Mutating a nanobody against a phage tail assembly chaperone

The target was a phage tail assembly chaperone from Lentilactobacillus, possibly a single domain of it: MAQVNISDFLAENVDSEPATEEVHFKRFKSPFIIKEITNDENDAIQKQATTRHFDKVTRQVVEQTDPAKYAELLVAKSVVQPDLNNAELQKSYGAIAKPTELLKKMLKFSEMNTLSTKVQELSGIGVGLDEVADDVKK

The starting binder was a nanobody of 115 residues: QVQLVESGGGLVQAGGSLRLSCAASGFGYLIYVMAWYRQAPGKEREWVAAIRSNSGDTKYADSVKGRFTISRDNAKNTVYLQMNSLKPEDTAVYYCYVKSLSDYWGQGTQVTVSA

Modelled complex:
């Protein structure tokens, strides 16, 4: 390419569909389907997972994202099949309307770990070994 | 809340073994990398070994390859550093470290290897 054209980046000329992936569990006749999350969705998840508390040592209000809550919200946002808002589905697991709680009721611990891993990989959320293998100057 | 608790340090003779533990809580299903760093008096803190929570992939500093093994107990959310064939130059404060959404450091545990 001799020159970059700005039209290559225009919204009408780029594919905006999220990537998706099937996740098969033996206990379910149909696969789960997950999607990558958008920047707006990630911002909302981080906000929901952020807590505020008073740190008695520094005497300041500290905002901190809760990793466990973030991961649960991320998985729930990423699942497009089954529809976690489906009333019949919710009733069958004890009338659980909250998607994160519904998923934890539906899936075994091992299945939830598998699903969460694939969700994080699909959305490009992760830390590599090389990020911590560098020398650290203190 | 995230917490890192190290244990297992102590005094050992050269050629001996110790196992360090780092119990990590508060990460849930989030992928993270756990590592050990060490700092000897008057020296810079240096990386020792790392393990990725989901894949179990590991990486070691050259100075410890073949002597140290990092492992993870998924059920206990605990990472171990098995240190064999210890040398006096392994004497340091060993720190547990987790990288995820943020960086988290443990308080450190002293390892002393006598000649």
């Amino acid at each position: 390419m001799a020159q970059v054209n700005i039209s290559d980046f225009l919204a009408e000329n780029v594919d905006s569909e999220p990537a998706t992936e099937e996740v098969h569990f033996k206990r379910f006749k149909s696969p789960f389907i997950i999607k990558e999350i958008t920047n707006d969705e990630n911002d909302a998840i981080q906000k929901q997972a952020t807590t505020r508390h008073f740190d008695k040592v520094t005497r300041q209000v500290v905002e901190q994202t809760d990793p466990a809550k973030y991961a649960e919200l991320l998985v729930a946002k990423s699942v497009v099949q089954p529809d976690l808002n489906n009333a019949e589905l919710q009733k069958s697991y004890g009338a659980i309307a909250k998607p994160t709680e519904l998923l934890k009721k539906m899936l075994k611990f091992s299945e939830m770990n598998t699903l969460s891993t694939k969700v994080q990989e699909l959305s490009g959320i992760g830390v590599g070994l090389d990020e911590v293998a560098d020398d650290v100057k203190k | 809340q995230v917490q890192l608790v190290e244990s297992g340090g102590g005094l050992v003779q050269a050629g001996g073994s110790l196992r360090l533990s780092c119990a990590a809580s508060g990460f849930g299903y989030l992928i993270y990398v756990m590592a050990w760093y060490r700092q000897a008096p008057g020296k810079e803190r240096e990386w020792v070994a790392a393990i990725r929570s989901n894949s179990g992939d590991t990486k070691y500093a050259d100075s410890v390859k073949g002597r140290f093994t990092i492992s993870r107990d998924n059920a206990k959310n605990t990472v171990y550093l098995q240190m064999n064939s210890l040398k006096p130059e392994d004497t340091a404060v060993y720190y547990c470290y987790v990288k995820s959404l943020s960086d988290y450091w443990g308080q450190g545990t002293q390892v002393t290897v006598s000649a």

Both chains are numbered sequentially, with no antibody numbering scheme. Nothing here was measured: the structures were computed, and each outcome came from comparing predicted interfaces.

The site had three parts. The first ran from the target's strand residue T65 into a helix bearing P67, A68, Y70 and A71, and met the binder's V2, G26, F27, L30 and L101. The second was a helical face carrying the target's M112, N113, S116, T117 and Q120, covered mainly by Y29 and I31 of CDR1. The third lay near the target's C terminus, where a loop containing V127 led into a short helix from L129 to V132. That stretch rested against the binder's V33, Y37, W47, R52, K59, Y97 and K99. Each round applied one or two mutations to the running best, initially the starting design, and was judged against it.

The first round was L101→N, and the predicted outcome was a large loss of affinity. In CDR3, the binder's L101 had rested against the target's T65 and Y70. Asparagine is similar in size but polar, and it plausibly made a poor partner for a threonine methyl and an aromatic ring. The variant could not be placed on the target with confidence, so that explanation rests on the old contacts alone. Leucine stayed.

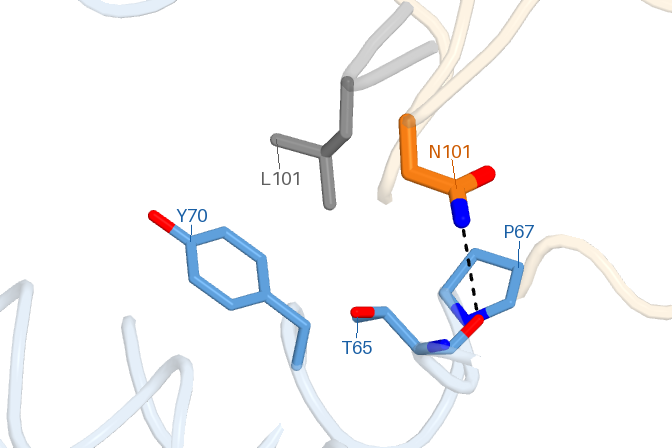
L101→N near the target's T65, P67 and Y70, with the old side chain gray, the new one orange and target residues blue. Dashes in these pictures mark polar contacts in a single prediction; only those that persist from model to model count as bonds in the text.

The next round paired I31→T with D57→E. The short version was likely no change in predicted binding. In CDR1, I31 had lain against the target's T117 and Q120 and made a backbone hydrogen bond to Q120. Threonine kept that bond and added another to Q120, but gave up T117. In CDR2, the longer E57 reached the target's L129, which aspartate had only grazed. These small gains and losses may have offset each other, and neither mutation was kept.

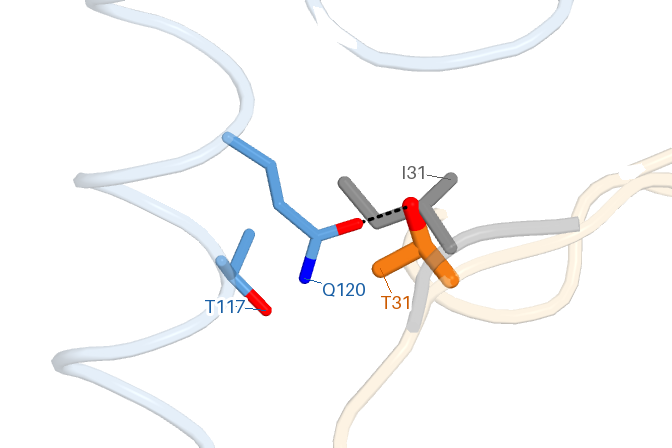
I31→T beside the target's T117 and Q120.

What Y29→T did to predicted binding was strengthen it. The CDR1 tyrosine had spread across the target's E72, F109, M112, N113 and S116, with backbone hydrogen bonds to S116 and Q120. Threonine touched only N113 and S116 from that group, hydrogen-bonded to S116, and retained the backbone bond to Q120. Elsewhere, the binder's W47 picked up the target's V132. A compact hydroxyl-bearing residue seemed to suit this polar patch of helix better than a bulky ring, despite covering less of it. This variant became the running best.

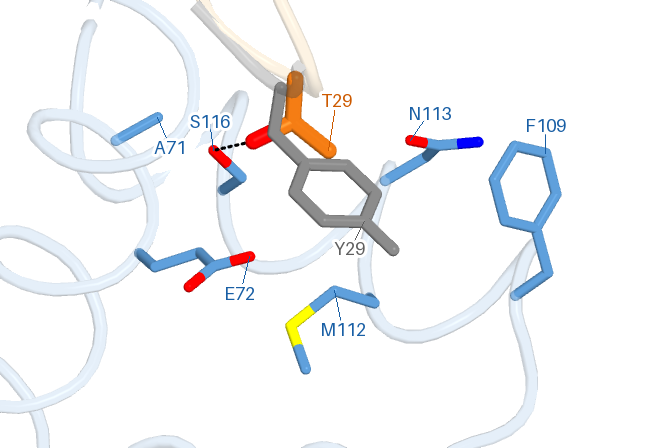
Y29→T among the target's E72, F109, M112, N113 and S116.

Then T29→A was examined, and modelled binding was greatly diminished by it. Alanine lacks both the hydroxyl and the branching methyl that threonine had presented to the target's N113 and S116, and no reliable pose emerged for the variant. Smallness alone was therefore unlikely to have been threonine's advantage. The position apparently needed enough side chain to engage the helix, as both tyrosine and threonine had. T29 was retained.

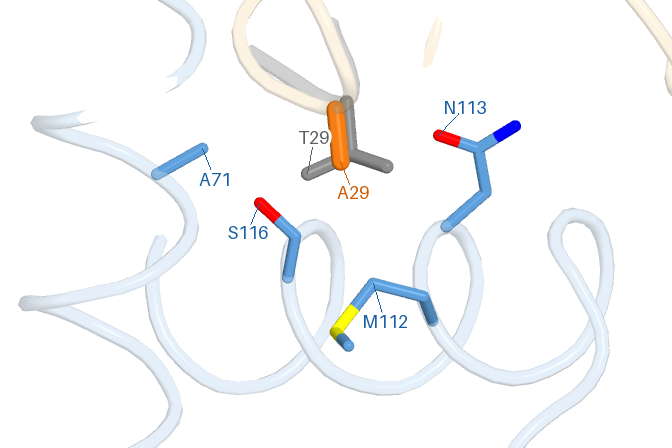
T29→A facing the target's M112, N113 and S116.

Taken as a pair, K99→V and S100→A gave a variant that was predicted to bind more tightly than the running best. In CDR3, K99 had leaned on the target's V127 and V132, whereas valine only brushed those residues and E131. Position 100 just reached V127 both before and after. The new contacts appeared elsewhere, with the binder's V33 meeting the target's G128 and its A35 meeting V132. Removing a long, charged side chain may have let this greasy stretch of target settle closer, although the two mutations were not separated and neither can take the credit. Both were carried forward into the running best.

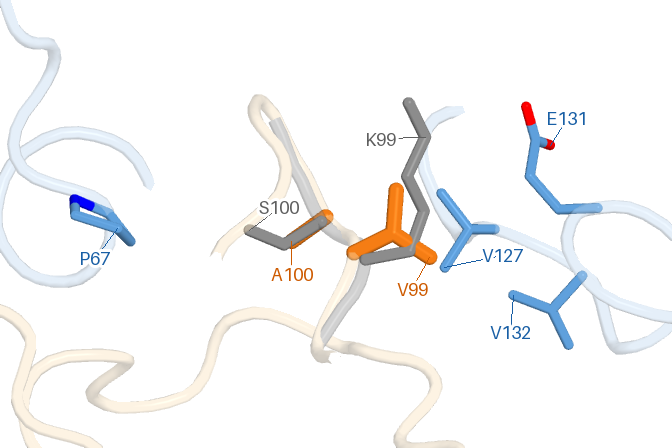
K99→V and S100→A near the target's P67, V127, E131 and V132.

For R52→F, the predicted outcome was a steep fall in affinity. This CDR2 arginine had hydrogen-bonded to the backbone of the target's V127 while lying along L129. Phenylalanine could in principle cover a leucine, but its ring has no donor for a backbone carbonyl. Losing that anchor on the loop was a reasonable explanation, though the variant's pose was too uncertain to confirm it. Arginine remained.

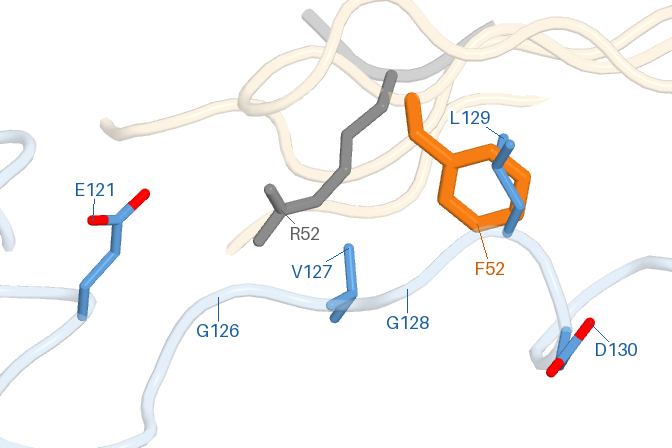
R52→F, laid onto the earlier design's pose, beside the target's E121 and G126 through D130.

F27→V came next, together with I31→Q. In brief, binding was expected to be worse. In CDR1, F27 had packed against the target's P67, a favorable pairing of an aromatic ring with proline, while valine scarcely reached P67 or A68. Q31 preserved the backbone bond to Q120 but lost the packing that isoleucine had by then made with T117, Q120 and G126. The binder's V33 also lost the target's G128, and A35 and W47 lost V132. Either mutation could have been responsible, and both were dropped.

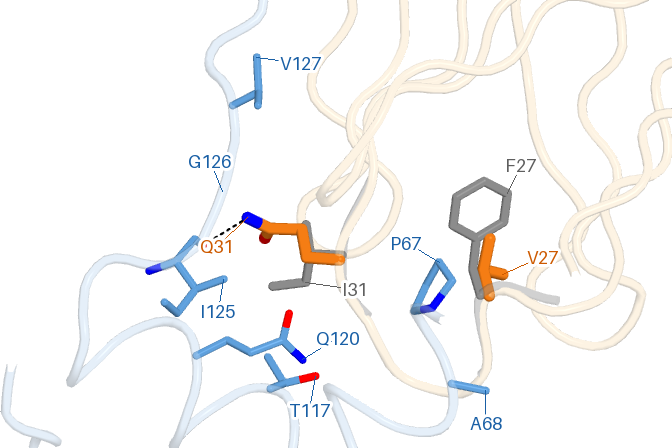
I31→Q and F27→V, with the target's P67, A68, T117, Q120 and G126.

The effect of F27→V with L30→H was to weaken predicted binding. Again V27 fell short of the target's P67. H30 touched the same P67, Y70 and A71 as leucine had, although a polar imidazole may be a poorer match for that largely nonpolar surface. The binder's L101 gained contact with P67, but V33 came away from the target's V127 and G128, and A35 from V132. The cost could not be divided between the two mutations, and the running best stood.

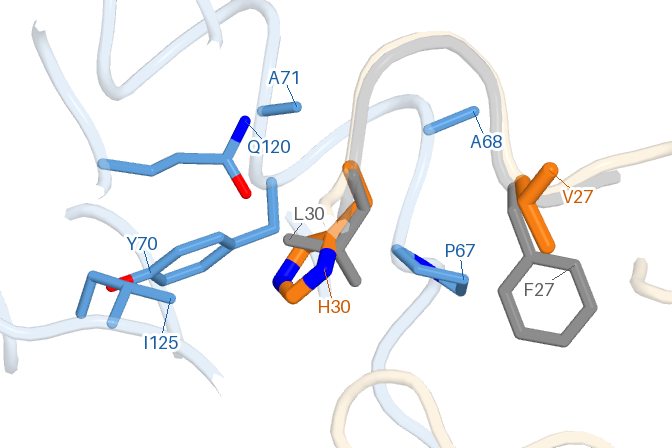
L30→H and F27→V around the target's P67, A68, Y70 and A71.

The following round examined T29→M with I31→L, and computed binding was diminished by the pair. Methionine reached the target's E72 and M112 and still touched S116, but it lost threonine's contact with N113 and its hydrogen bond to S116. L31 held T117 and Q120 but let go of G126. Both backbone bonds to Q120 survived, while the binder's V33 lost G128, and A35 and W47 lost V132. The result fitted a preference for compact, β-branched residues here, without showing which position mattered more. Neither change was kept.

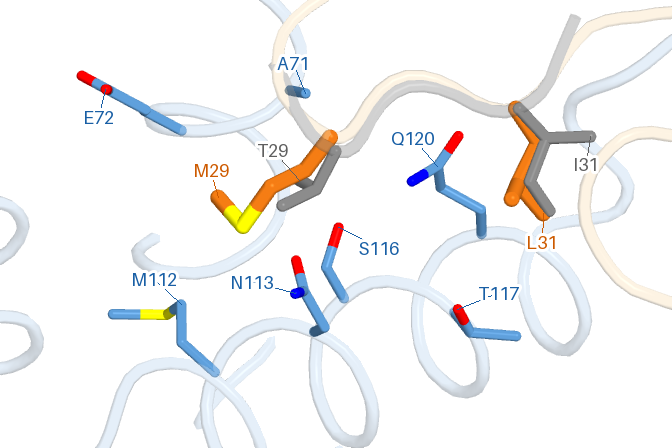
T29→M and I31→L along the target's E72, M112, N113, S116, T117 and Q120.

Taken alone, T58→I gave a variant that was expected to bind about as tightly as the running best. This CDR2 position lay at the rim of the interface, and both threonine and isoleucine only skimmed the target's L129. The extra hydrophobic surface apparently had little to bury itself against, and threonine stayed.

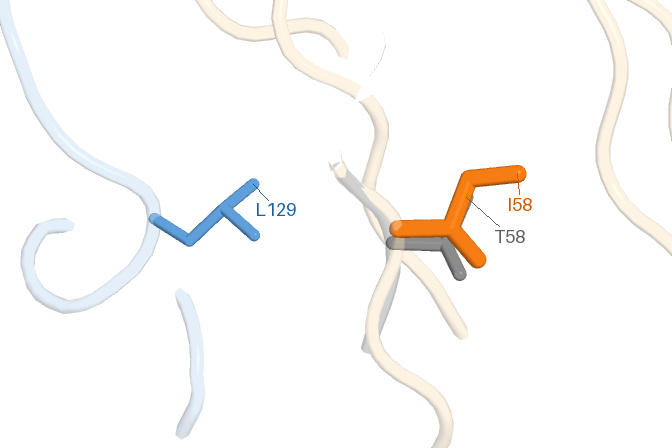
T58→I near the target's L129.

With T58→M, the predicted outcome was essentially no change in affinity. Even a longer, more flexible side chain made only the same glancing contact with the target's L129, suggesting that this position contributed little to the interface. The mutation was not kept.

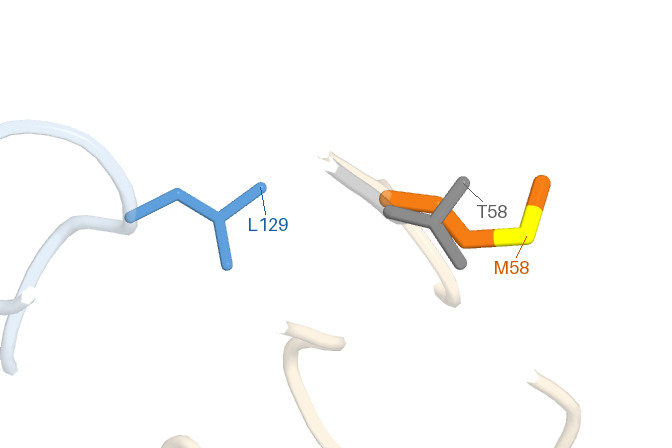
T58→M near the target's L129.

Y97→T and V99→E were then made together, and the short version was that predicted binding fell. In CDR3, Y97 had covered the target's V132, whereas threonine made no consistent contact with the target. E99 did pack against V132, but it brought a negative charge close to the target's D135. The binder's Y37 lost its hydrogen bond to the V132 backbone, A35 lost V132 as well, and V33 lost G128. Charge repulsion and the missing ring were both plausible causes, and the pair was discarded.

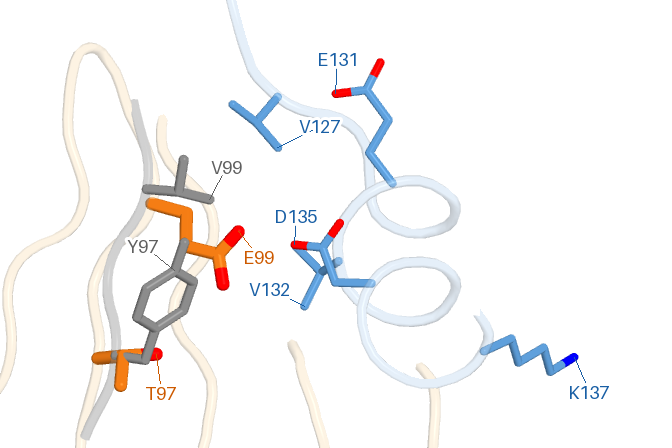
V99→E and Y97→T near the target's V127, E131, V132 and D135.

What K59→P and V99→F did to modelled binding was weaken it sharply. In CDR2, K59 had lain on the target's L129 and formed a salt bridge with D130. Proline did neither, and it may also have strained the local backbone. F99, for all its size, only grazed V132. The binder's W47 gained the target's V136, but L30 lost A71, V33 lost G128 and A35 lost V132. The running best was unchanged.

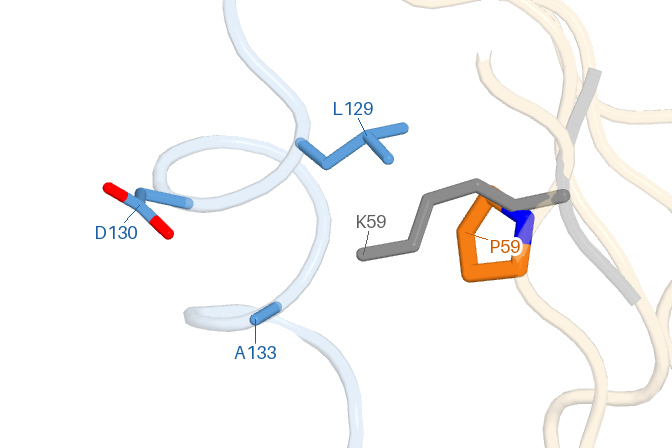
K59→P beside the target's L129, D130 and A133.

Next K59→Y was examined by itself, and predicted binding was greatly reduced. Tyrosine touched the target's A133 in place of L129 and could not form the salt bridge with D130. The binder's V33 separated from V127 and G128, and A35 from V132. Both replacements for K59 had removed its charge, and this single mutation supported the idea that the lysine helped hold the target's short helix in place. K59 stayed.

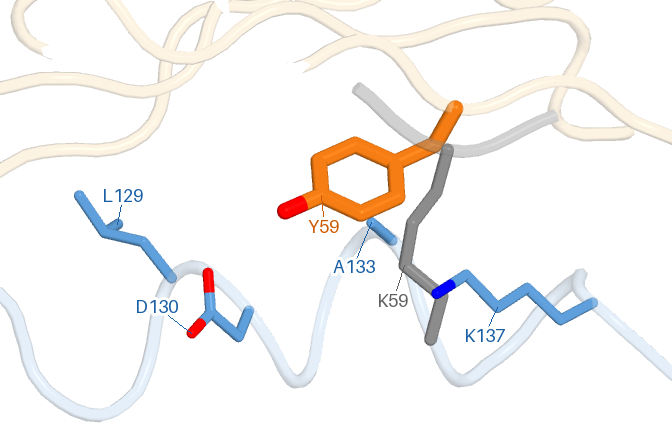
K59→Y near the target's L129, D130, A133 and K137.

On its own, the V99→I variant was predicted to bind about as well as the running best. Like valine, isoleucine made only light contact with the target's V127, E131 and V132. There seemed to be room for one more carbon but no reward for it, and valine was retained.

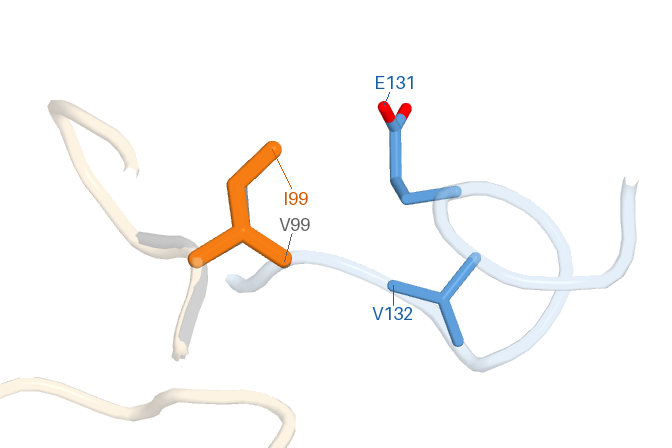
V99→I near the target's E131 and V132.

For D57→E, this time without a partner, the predicted outcome was little or no change in affinity. The extra methylene again turned a marginal approach to the target's L129 into packing, but that contact was evidently worth little. This also suggested that I31→T had been roughly neutral in the earlier pairing. Aspartate stayed.

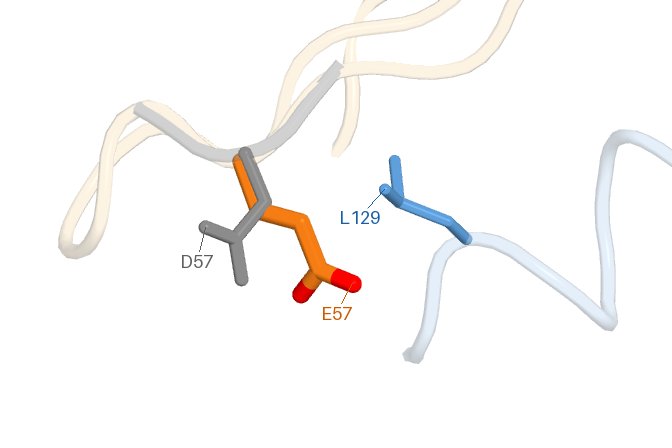
D57→E beside the target's L129.

F27→V was also combined with L101→Y. In short, binding was predicted to be worse. Y101 kept leucine's contacts with the target's T65 and Y70, and added packing on P67 and a hydrogen bond to Q46. V27 once more made only faint contact with P67 and A68. Every variant containing F27→V had now fared worse, which cast suspicion on the loss of that ring, but the mutation was never tested alone and the value of Y101 remained open. Neither was kept.

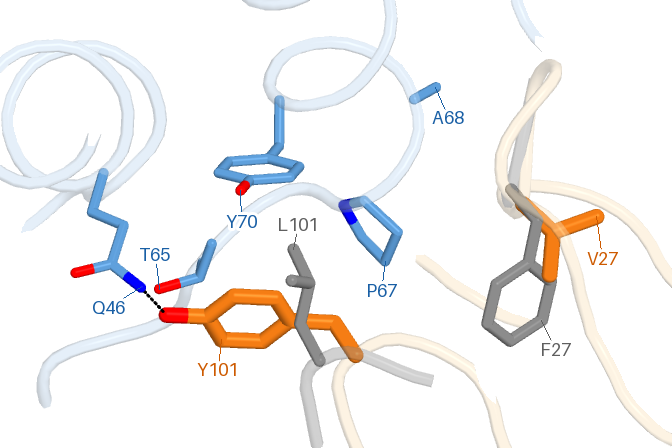
L101→Y and F27→V with the target's Q46, T65, P67, A68 and Y70.

The best design overall carried Y29→T, K99→V and S100→A. It was predicted to bind better than the starting nanobody, with moderate confidence in the modelled interface. Its sequence was: QVQLVESGGGLVQAGGSLRLSCAASGFGTLIYVMAWYRQAPGKEREWVAAIRSNSGDTKYADSVKGRFTISRDNAKNTVYLQMNSLKPEDTAVYYCYVVALSDYWGQGTQVTVSA

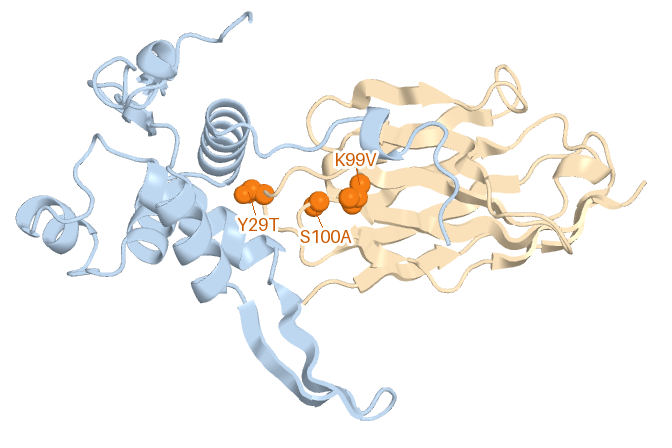
The whole final complex, with the target pale blue, the binder pale orange and the side chains that differ from the start as orange spheres.

Against the target's surface from T65 to A71, the predictions favored nonpolar cover from the binder: leucine at 101 and, on the evidence of paired mutations, phenylalanine at 27 and leucine at 30. Against the helix bearing N113, S116 and Q120, they favored threonine at binder position 29, large enough to pack and able to hydrogen-bond. Next to it they favored a β-branched residue at 31, with both positions making backbone bonds to Q120.

For the target's stretch from V127 to A133, the predictions favored two basic anchors on the binder, R52 for the V127 backbone and K59 for D130. They also favored keeping V33, A35, Y37, W47 and Y97 around V132, with a modest aliphatic residue at 99, accompanied here by alanine at 100. Binder positions 57 and 58 tolerated the changes tried but offered no gain. The clearest things to avoid were asparagine at 101, alanine at 29 and uncharged replacements for R52 or K59. Less certainly, the predictions also argued against shrinking the rings at 27 and 97 or placing an acid at 99, close to the target's D135.